Interviewer: What surface does this nanobody cover on its target, a HicA family toxin from Faecalicatena contorta?

Designer: It covers a tyrosine-rich helix, the strand following it, a nearby loop and part of the last helix. Every structure and binding effect here is computed, not observed.

Interviewer: The target sequence is: MWYFFDILNSNKLTFDIICDIMCIKGIIMSTIEKRIKKFYRKPIPNDITFDDVETLAYYYGCIIKTGGKHGIKVAHVPSGTVIPIPRHGKNVEEAYIKQLKDLFDSIKEEQP

The starting binder is: QVQLQESGGGLVQAGSSLRLACAATGSNFDEYNFGWYRQAPGKQRGMVAIILLFVGTYYADSVKGRFTISRDNAKNTVYLQMNSLKPEDTATYYCHAYTSRIYSDDDGDGEYWGQGTQVTVSS

In silico complex, binder last:
């Protein structure tokens, strides 16, 4: 995890640090956008990974809890929704992709 | 780890406004989602407003159009602007921070609460 808590007094160096942070956030947003596009492809992809789900949960403000032996839980605090997703290897099964889509779509619809 | 300190509560008359502030200290303010929750005596703690890192804001129906959540990343502070206050808004208001990153099986590692600030609205 990167931390830029040491802002130097130099305006030139501070500007360079701020530009680097903004570029890193831009790269992160590009990755998020690619994973969202993949997640919403039709027909539903068979290669959605748990890493893909973690990226979307991060974007949509959901909490991921790794509990127990064989899965994760995706929790949305404002609605109280919890989607338990069993782990059978690297990919998420289609039934859980559908549940996740319903949740993420509802999150988008609640925005002003 | 982040520590949260609320301020700005008080006793006001109905129809008044207040602005609550939640100062965050520690690491990674920019990586947290934030919310305001409130609890009146004898009631469960309920969501008031949430500001998500990327997607936007949520409000409880009872405060929509009257309350506004915002964040100032330069000051590491989250605000709740409360307009047109009603006696029903009387409660202790708590700041909440959480991250979407995977928790271990241990509780509480990715969410944090403030100590609370009292808001009392007299009729």

Numbering runs sequentially along each chain, without an antibody scheme. Binder F54 lies against target M29, I32, Y58 and Y59, while binder Y98 touches I63 and hydrogen-bonds to the G61 backbone. Would F54→G + Y98→R be a step backward?

Designer: Yes, predicted binding worsens greatly, and no reliable pose emerges. Losing a ring from a hydrophobic patch could be costly, but either mutation may be responsible.

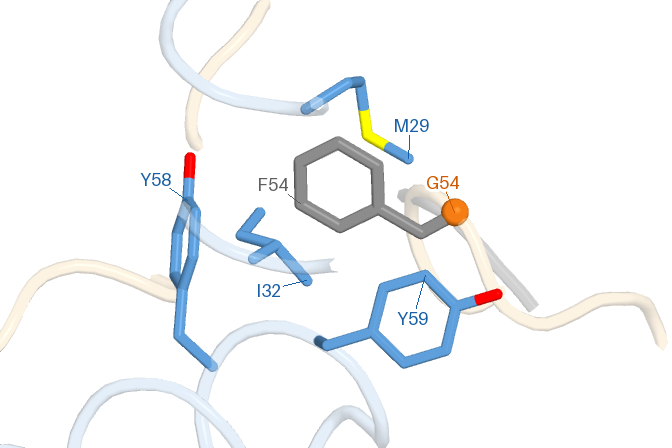
F54→G laid onto the earlier pose near target M29, I32, Y58 and Y59, with the old side chain gray, the new orange and target residues blue. These views use one predicted model apiece and draw its polar contacts as dashes; only those that persist from model to model count as bonds in the text.

Interviewer: Binder D30, in CDR1, has no steady target contact. Summarise the consequence of D30→T.

Designer: Predicted binding is essentially unaltered, so the starting design stays. Threonine finds no steady partner either, and binder Y58 loses contact with target I107 at no evident cost.

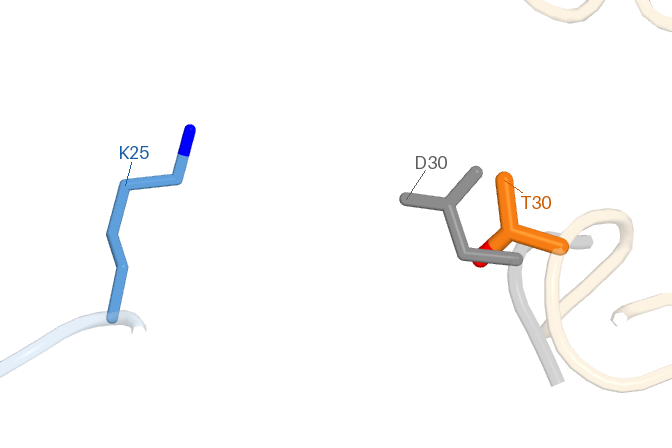
D30→T with target K25.

Interviewer: Binder N33 grazes target G61. Binder S100 touches target Y58 and hydrogen-bonds to the A57 and C62 backbone. Characterise N33→H + S100→Y.

Designer: Predicted binding is impaired, with no dependable pose. Tyrosine may be too bulky so near the target backbone, though histidine could contribute.

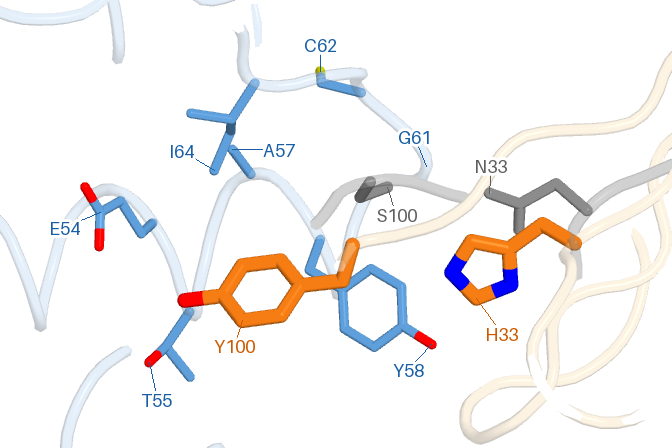
N33→H + S100→Y with target A57, Y58, G61 and C62.

Interviewer: Binder Y103, in CDR3, contacts target I63 and I64 and makes backbone hydrogen bonds with I64 and T66. What would you expect from Y103→A?

Designer: Expect stronger binding, probably, making this the running best. The pose shifts, and alanine only brushes target E54. Binder I50 gains target V77, while S100 gains contact with A57 and a hydrogen bond to the target Y58 backbone. Removing the ring may let the binder settle better overall.

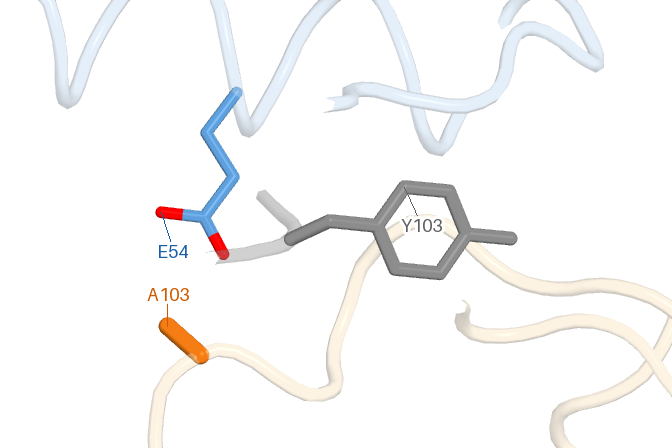
Y103→A near target E54, with the old binder laid onto the new pose.

Interviewer: Binder S100 now sits against target A57 and I63, keeping that backbone bond. Would S100→E disrupt binding?

Designer: Yes, severely in the prediction, which yields no trustworthy pose. A longer, charged side chain probably cannot fit this snug site.

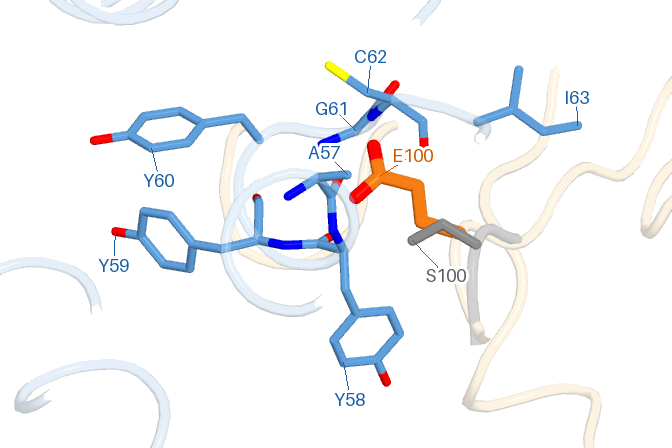
S100→E laid onto the earlier pose near target A57, Y58 and I63.

Interviewer: Binder F54, in CDR2, still touches target M29, Y58 and Y59. Would F54→Q bind weaker than the running best, or stronger?

Designer: Far weaker is the prediction, with no convincing pose. This mutation stands alone, suggesting that a polar amide cannot replace the ring among these hydrophobic side chains.

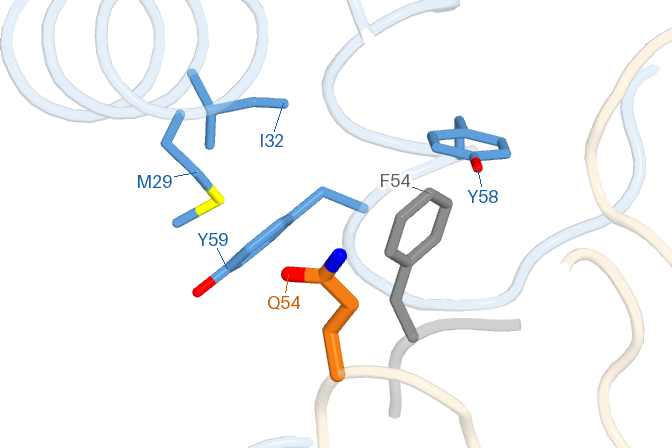
F54→Q with target M29, I32, Y58 and Y59.

Interviewer: Binder D109 forms a salt bridge with target K65. Would D109→Y be a step backward?

Designer: Yes, predicted binding worsens. Tyrosine rests against I63 and K65, but its salt bridge is gone, as is the one from binder E111. The added packing apparently cannot repay the lost charge pairing.

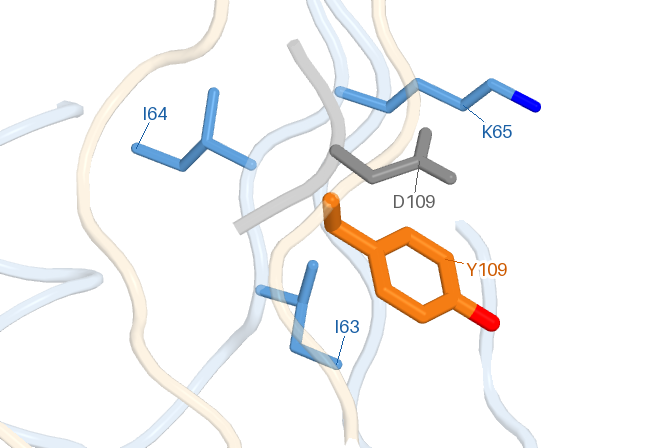
D109→Y with target I63, I64 and K65.

Interviewer: Binder E31 skims target Y58, and binder D105 has no steady contact. Summarise the consequence of E31→D + D105→R.

Designer: Predicted binding is enhanced, and both mutations join the running best. D31 hydrogen-bonds to target Y58, and R105 to the I64 backbone. Binder Y98 and I102 also gain contacts with target C62 and E54, respectively. Either new bond might help; this variant cannot separate them.

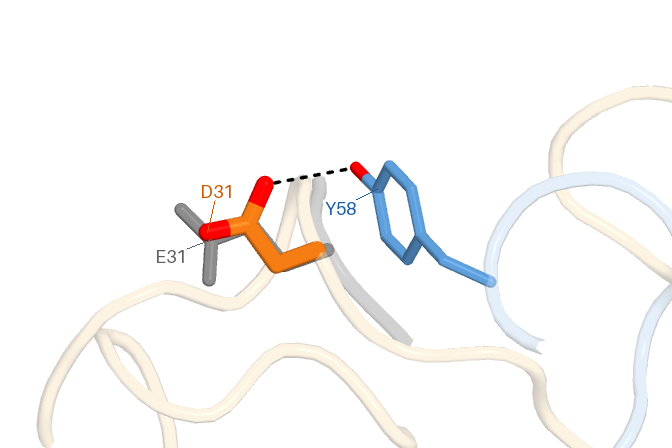
E31→D with target Y58.

Interviewer: The binder's own Y58 lies against target P78 and hydrogen-bonds to E110. Characterise Y58→H.

Designer: Predicted binding is impaired. Histidine touches E110 but loses the hydrogen bond and the proline contact. Its smaller, more polar ring probably covers this surface less well.

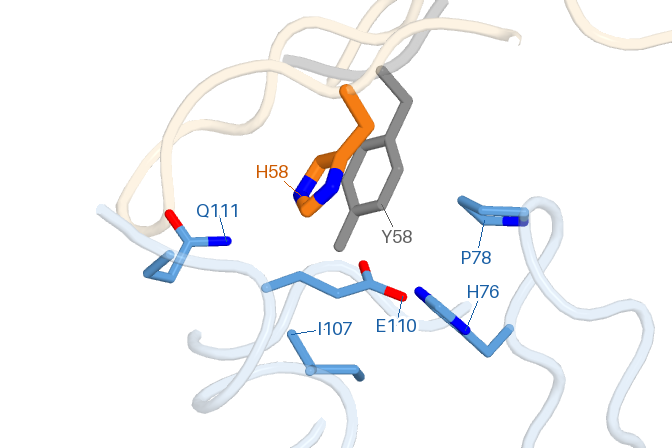
Binder Y58→H with target P78 and E110.

Interviewer: What would you expect from Y58→W, replacing that same partner of P78 and E110?

Designer: Expect roughly unchanged binding, so tyrosine stays. Tryptophan spreads across target H76, P78, I107, E110 and Q111 without the hydrogen bond. A large ring seems sufficient, and more contacts bring no clear gain.

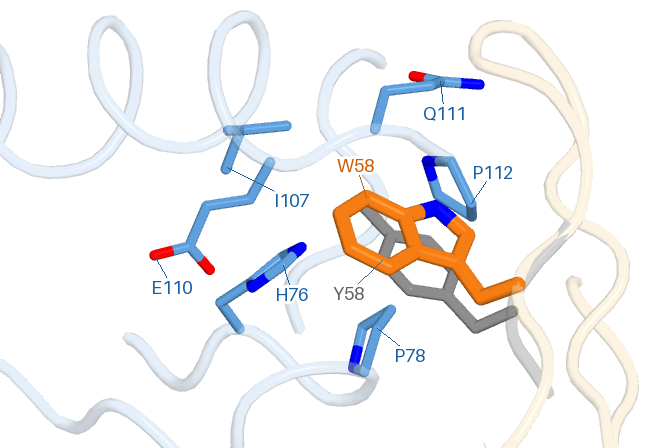
Binder Y58→W with target H76, P78, I107, E110 and Q111.

Interviewer: Binder S100 touches target A57, I63 and I64 and bonds to the target Y58 backbone. Would S100→T disrupt binding?

Designer: Yes, predicted binding weakens. Threonine bonds to the C62 backbone instead, and binder Y98 and I102 lose their contacts with C62 and E54. Even one extra methyl seems to crowd the site.

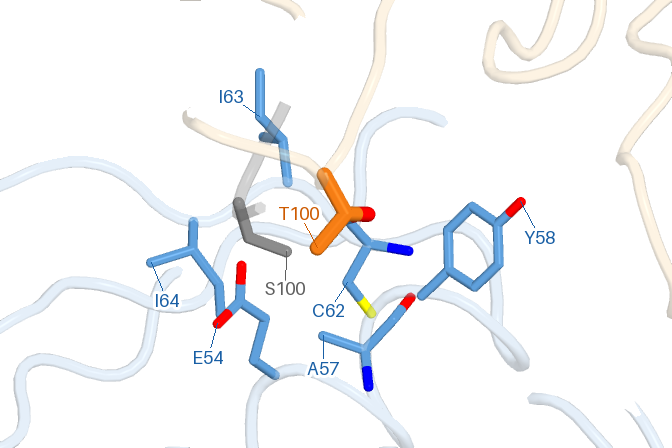
S100→T with target A57, Y58, C62 and I64.

Interviewer: Binder T57 hydrogen-bonds through its backbone to target Q111. Would T57→S bind weaker or stronger?

Designer: Weaker, the prediction says. Serine keeps no steady contact, and binder R105 loses its bond to I64. Since that Q111 bond uses the backbone, threonine's branching may help by holding the loop in shape.

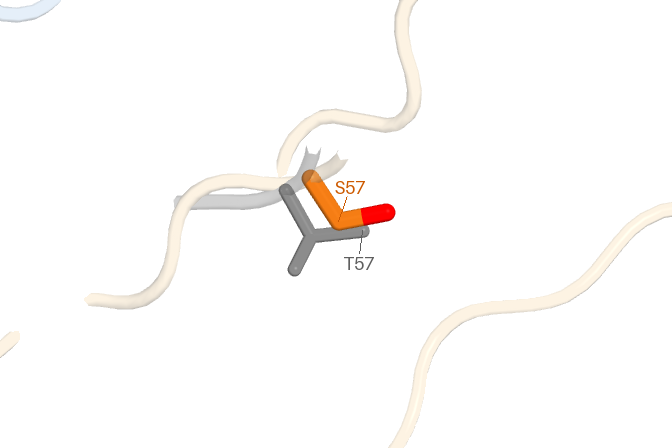
T57→S, with no target residue close enough to draw.

Interviewer: Binder L52 contacts target G61 and P78, while binder E111 touches I63 and forms a salt bridge with K65. Would L52→N + E111→Y be a step backward?

Designer: Yes, predicted binding worsens. Asparagine merely grazes target Y60 and G61, tyrosine hydrogen-bonds to K65 without pairing its charge, and binder Y98 loses several contacts. Reduced hydrophobic packing or the missing salt bridge could explain it.

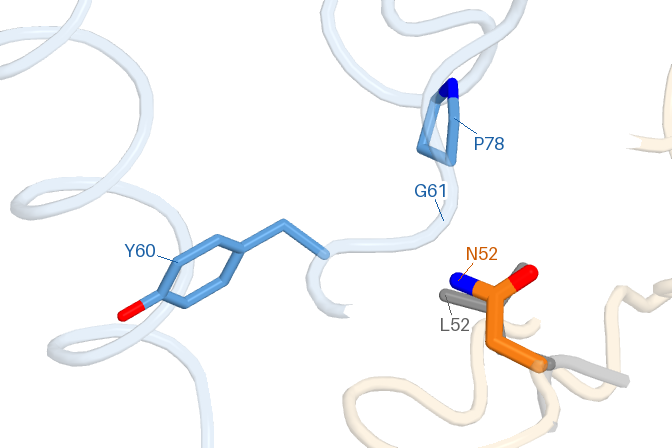
L52→N with target Y60, G61 and P78.

Interviewer: Binder L52 again meets G61 and P78, and binder H96 brushes target V77. Summarise the consequence of L52→F + H96→L.

Designer: Predicted binding is reduced. Phenylalanine keeps both partners, while L96 has no steady one. Binder Y98 loses packing against G61 and C62, and E111 against I63. Either mutation might disturb those neighbours.

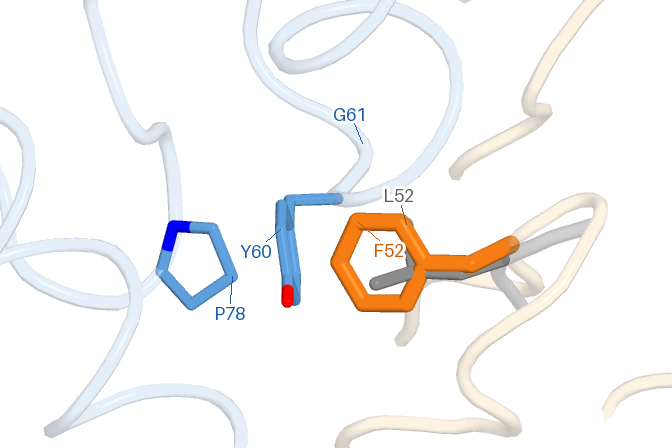
L52→F with target Y60, G61 and P78.

Interviewer: Binder D31 hydrogen-bonds to target Y58, and binder I50 touches V77 and P78. Characterise D31→Y + I50→V.

Designer: Predicted binding is impaired. Y31 trades the hydrogen bond for packing, the shorter valine no longer reaches V77, and binder R105 loses its I64 bond. These losses may add up, but neither mutation is isolated.

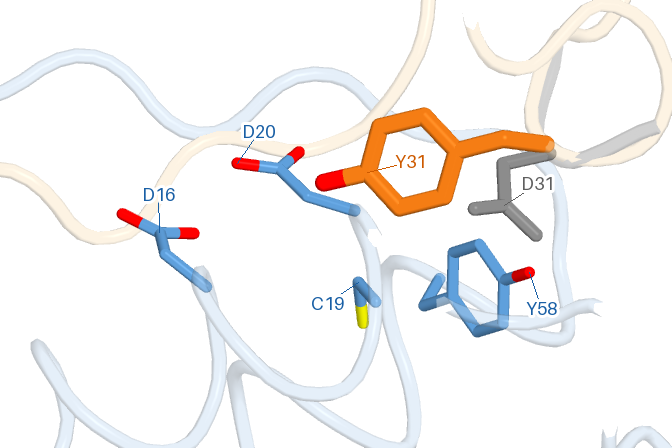
D31→Y near target D16, C19, D20 and Y58, with the old binder laid onto the new pose.

Interviewer: Binder V55 sits against target Y59 and Y60. What would you expect from V55→M?

Designer: Expect stronger binding, probably, and methionine is carried forward. It keeps both tyrosines, reaches target Q111 and adds a backbone hydrogen bond there. Its longer, flexible side chain likely fills this spot better.

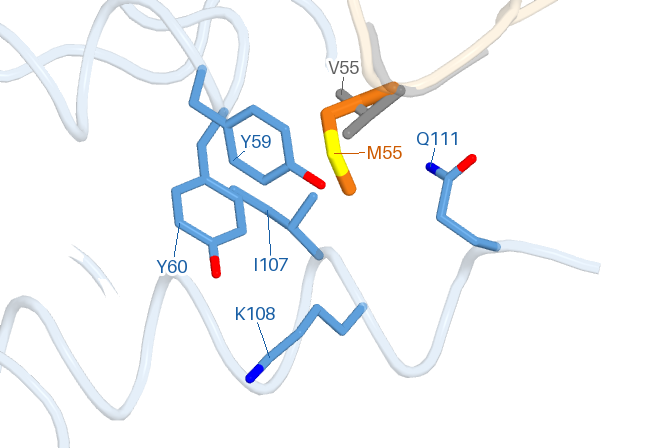
V55→M with target Y59, Y60 and Q111.

Interviewer: Binder Y58 still rests on target P78. Would Y58→S disrupt binding?

Designer: Yes, the predicted loss is large. Serine has no steady contact, and binder L52 also loses P78, although M55 gains I107 and K108. Alongside histidine and tryptophan, this suggests the position needs a large aromatic ring.

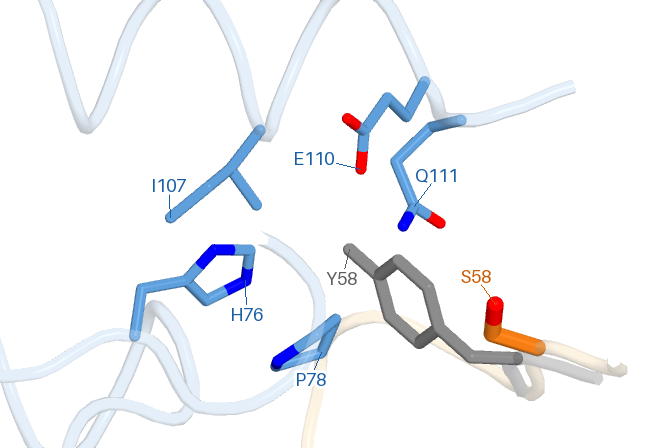
Binder Y58→S with target H76, P78, I107 and E110.

Interviewer: Binder D31 retains its hydrogen bond to target Y58. Would D31→E bind weaker or stronger?

Designer: Probably neither; the predictions are roughly equal, and aspartate stays. Glutamate only skims the tyrosine, so that bond seems dispensable. This hints that D105→R supplied the earlier paired gain, though the background has since changed.

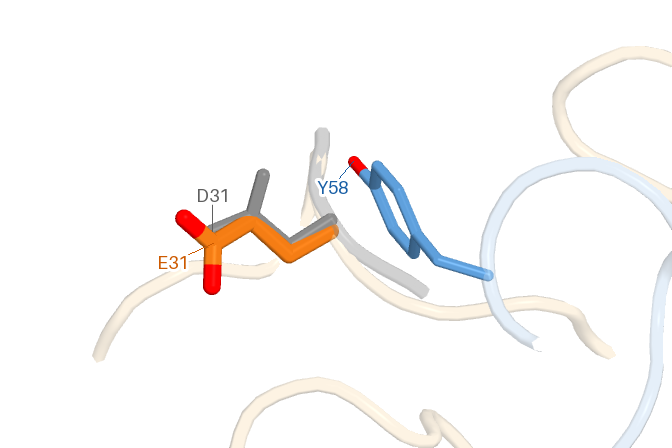
D31→E with target Y58.

Interviewer: Which design is best overall?

Designer: The one carrying E31→D + V55→M + Y103→A + D105→R. It is predicted to bind far better than the starting design, with a confidently modelled interface.

Its sequence is: QVQLQESGGGLVQAGSSLRLACAATGSNFDDYNFGWYRQAPGKQRGMVAIILLFMGTYYADSVKGRFTISRDNAKNTVYLQMNSLKPEDTATYYCHAYTSRIASRDDGDGEYWGQGTQVTVSS

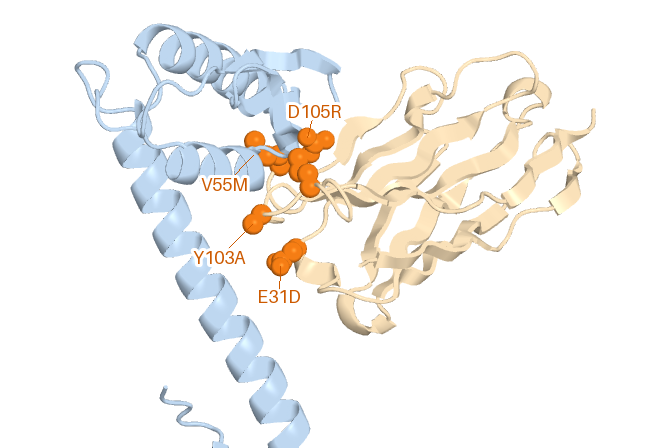
The final complex, target pale blue and binder pale orange, with side chains that differ from the start as orange spheres.

Interviewer: What does this target want from a binder?

Designer: The predictions favor hydrophobic coverage from CDR2: F54 against target M29, I32, Y58 and Y59, methionine at 55 beside Y59, Y60 and Q111, and tyrosine or tryptophan at binder position 58 over P78. Threonine is preferred to serine at 57. Binder I50, L52 and Y98 line the G61, V77 and P78 region, though their replacements appear only in pairs.

In CDR3, they favor a small serine at 100, alanine over tyrosine at 103, probably arginine at 105, and acidic residues facing target K65, with clearer evidence for D109 than E111. They argue against bulk or charge at 100, small or strongly polar replacements for the CDR2 rings, and trading the K65 salt bridges for packing.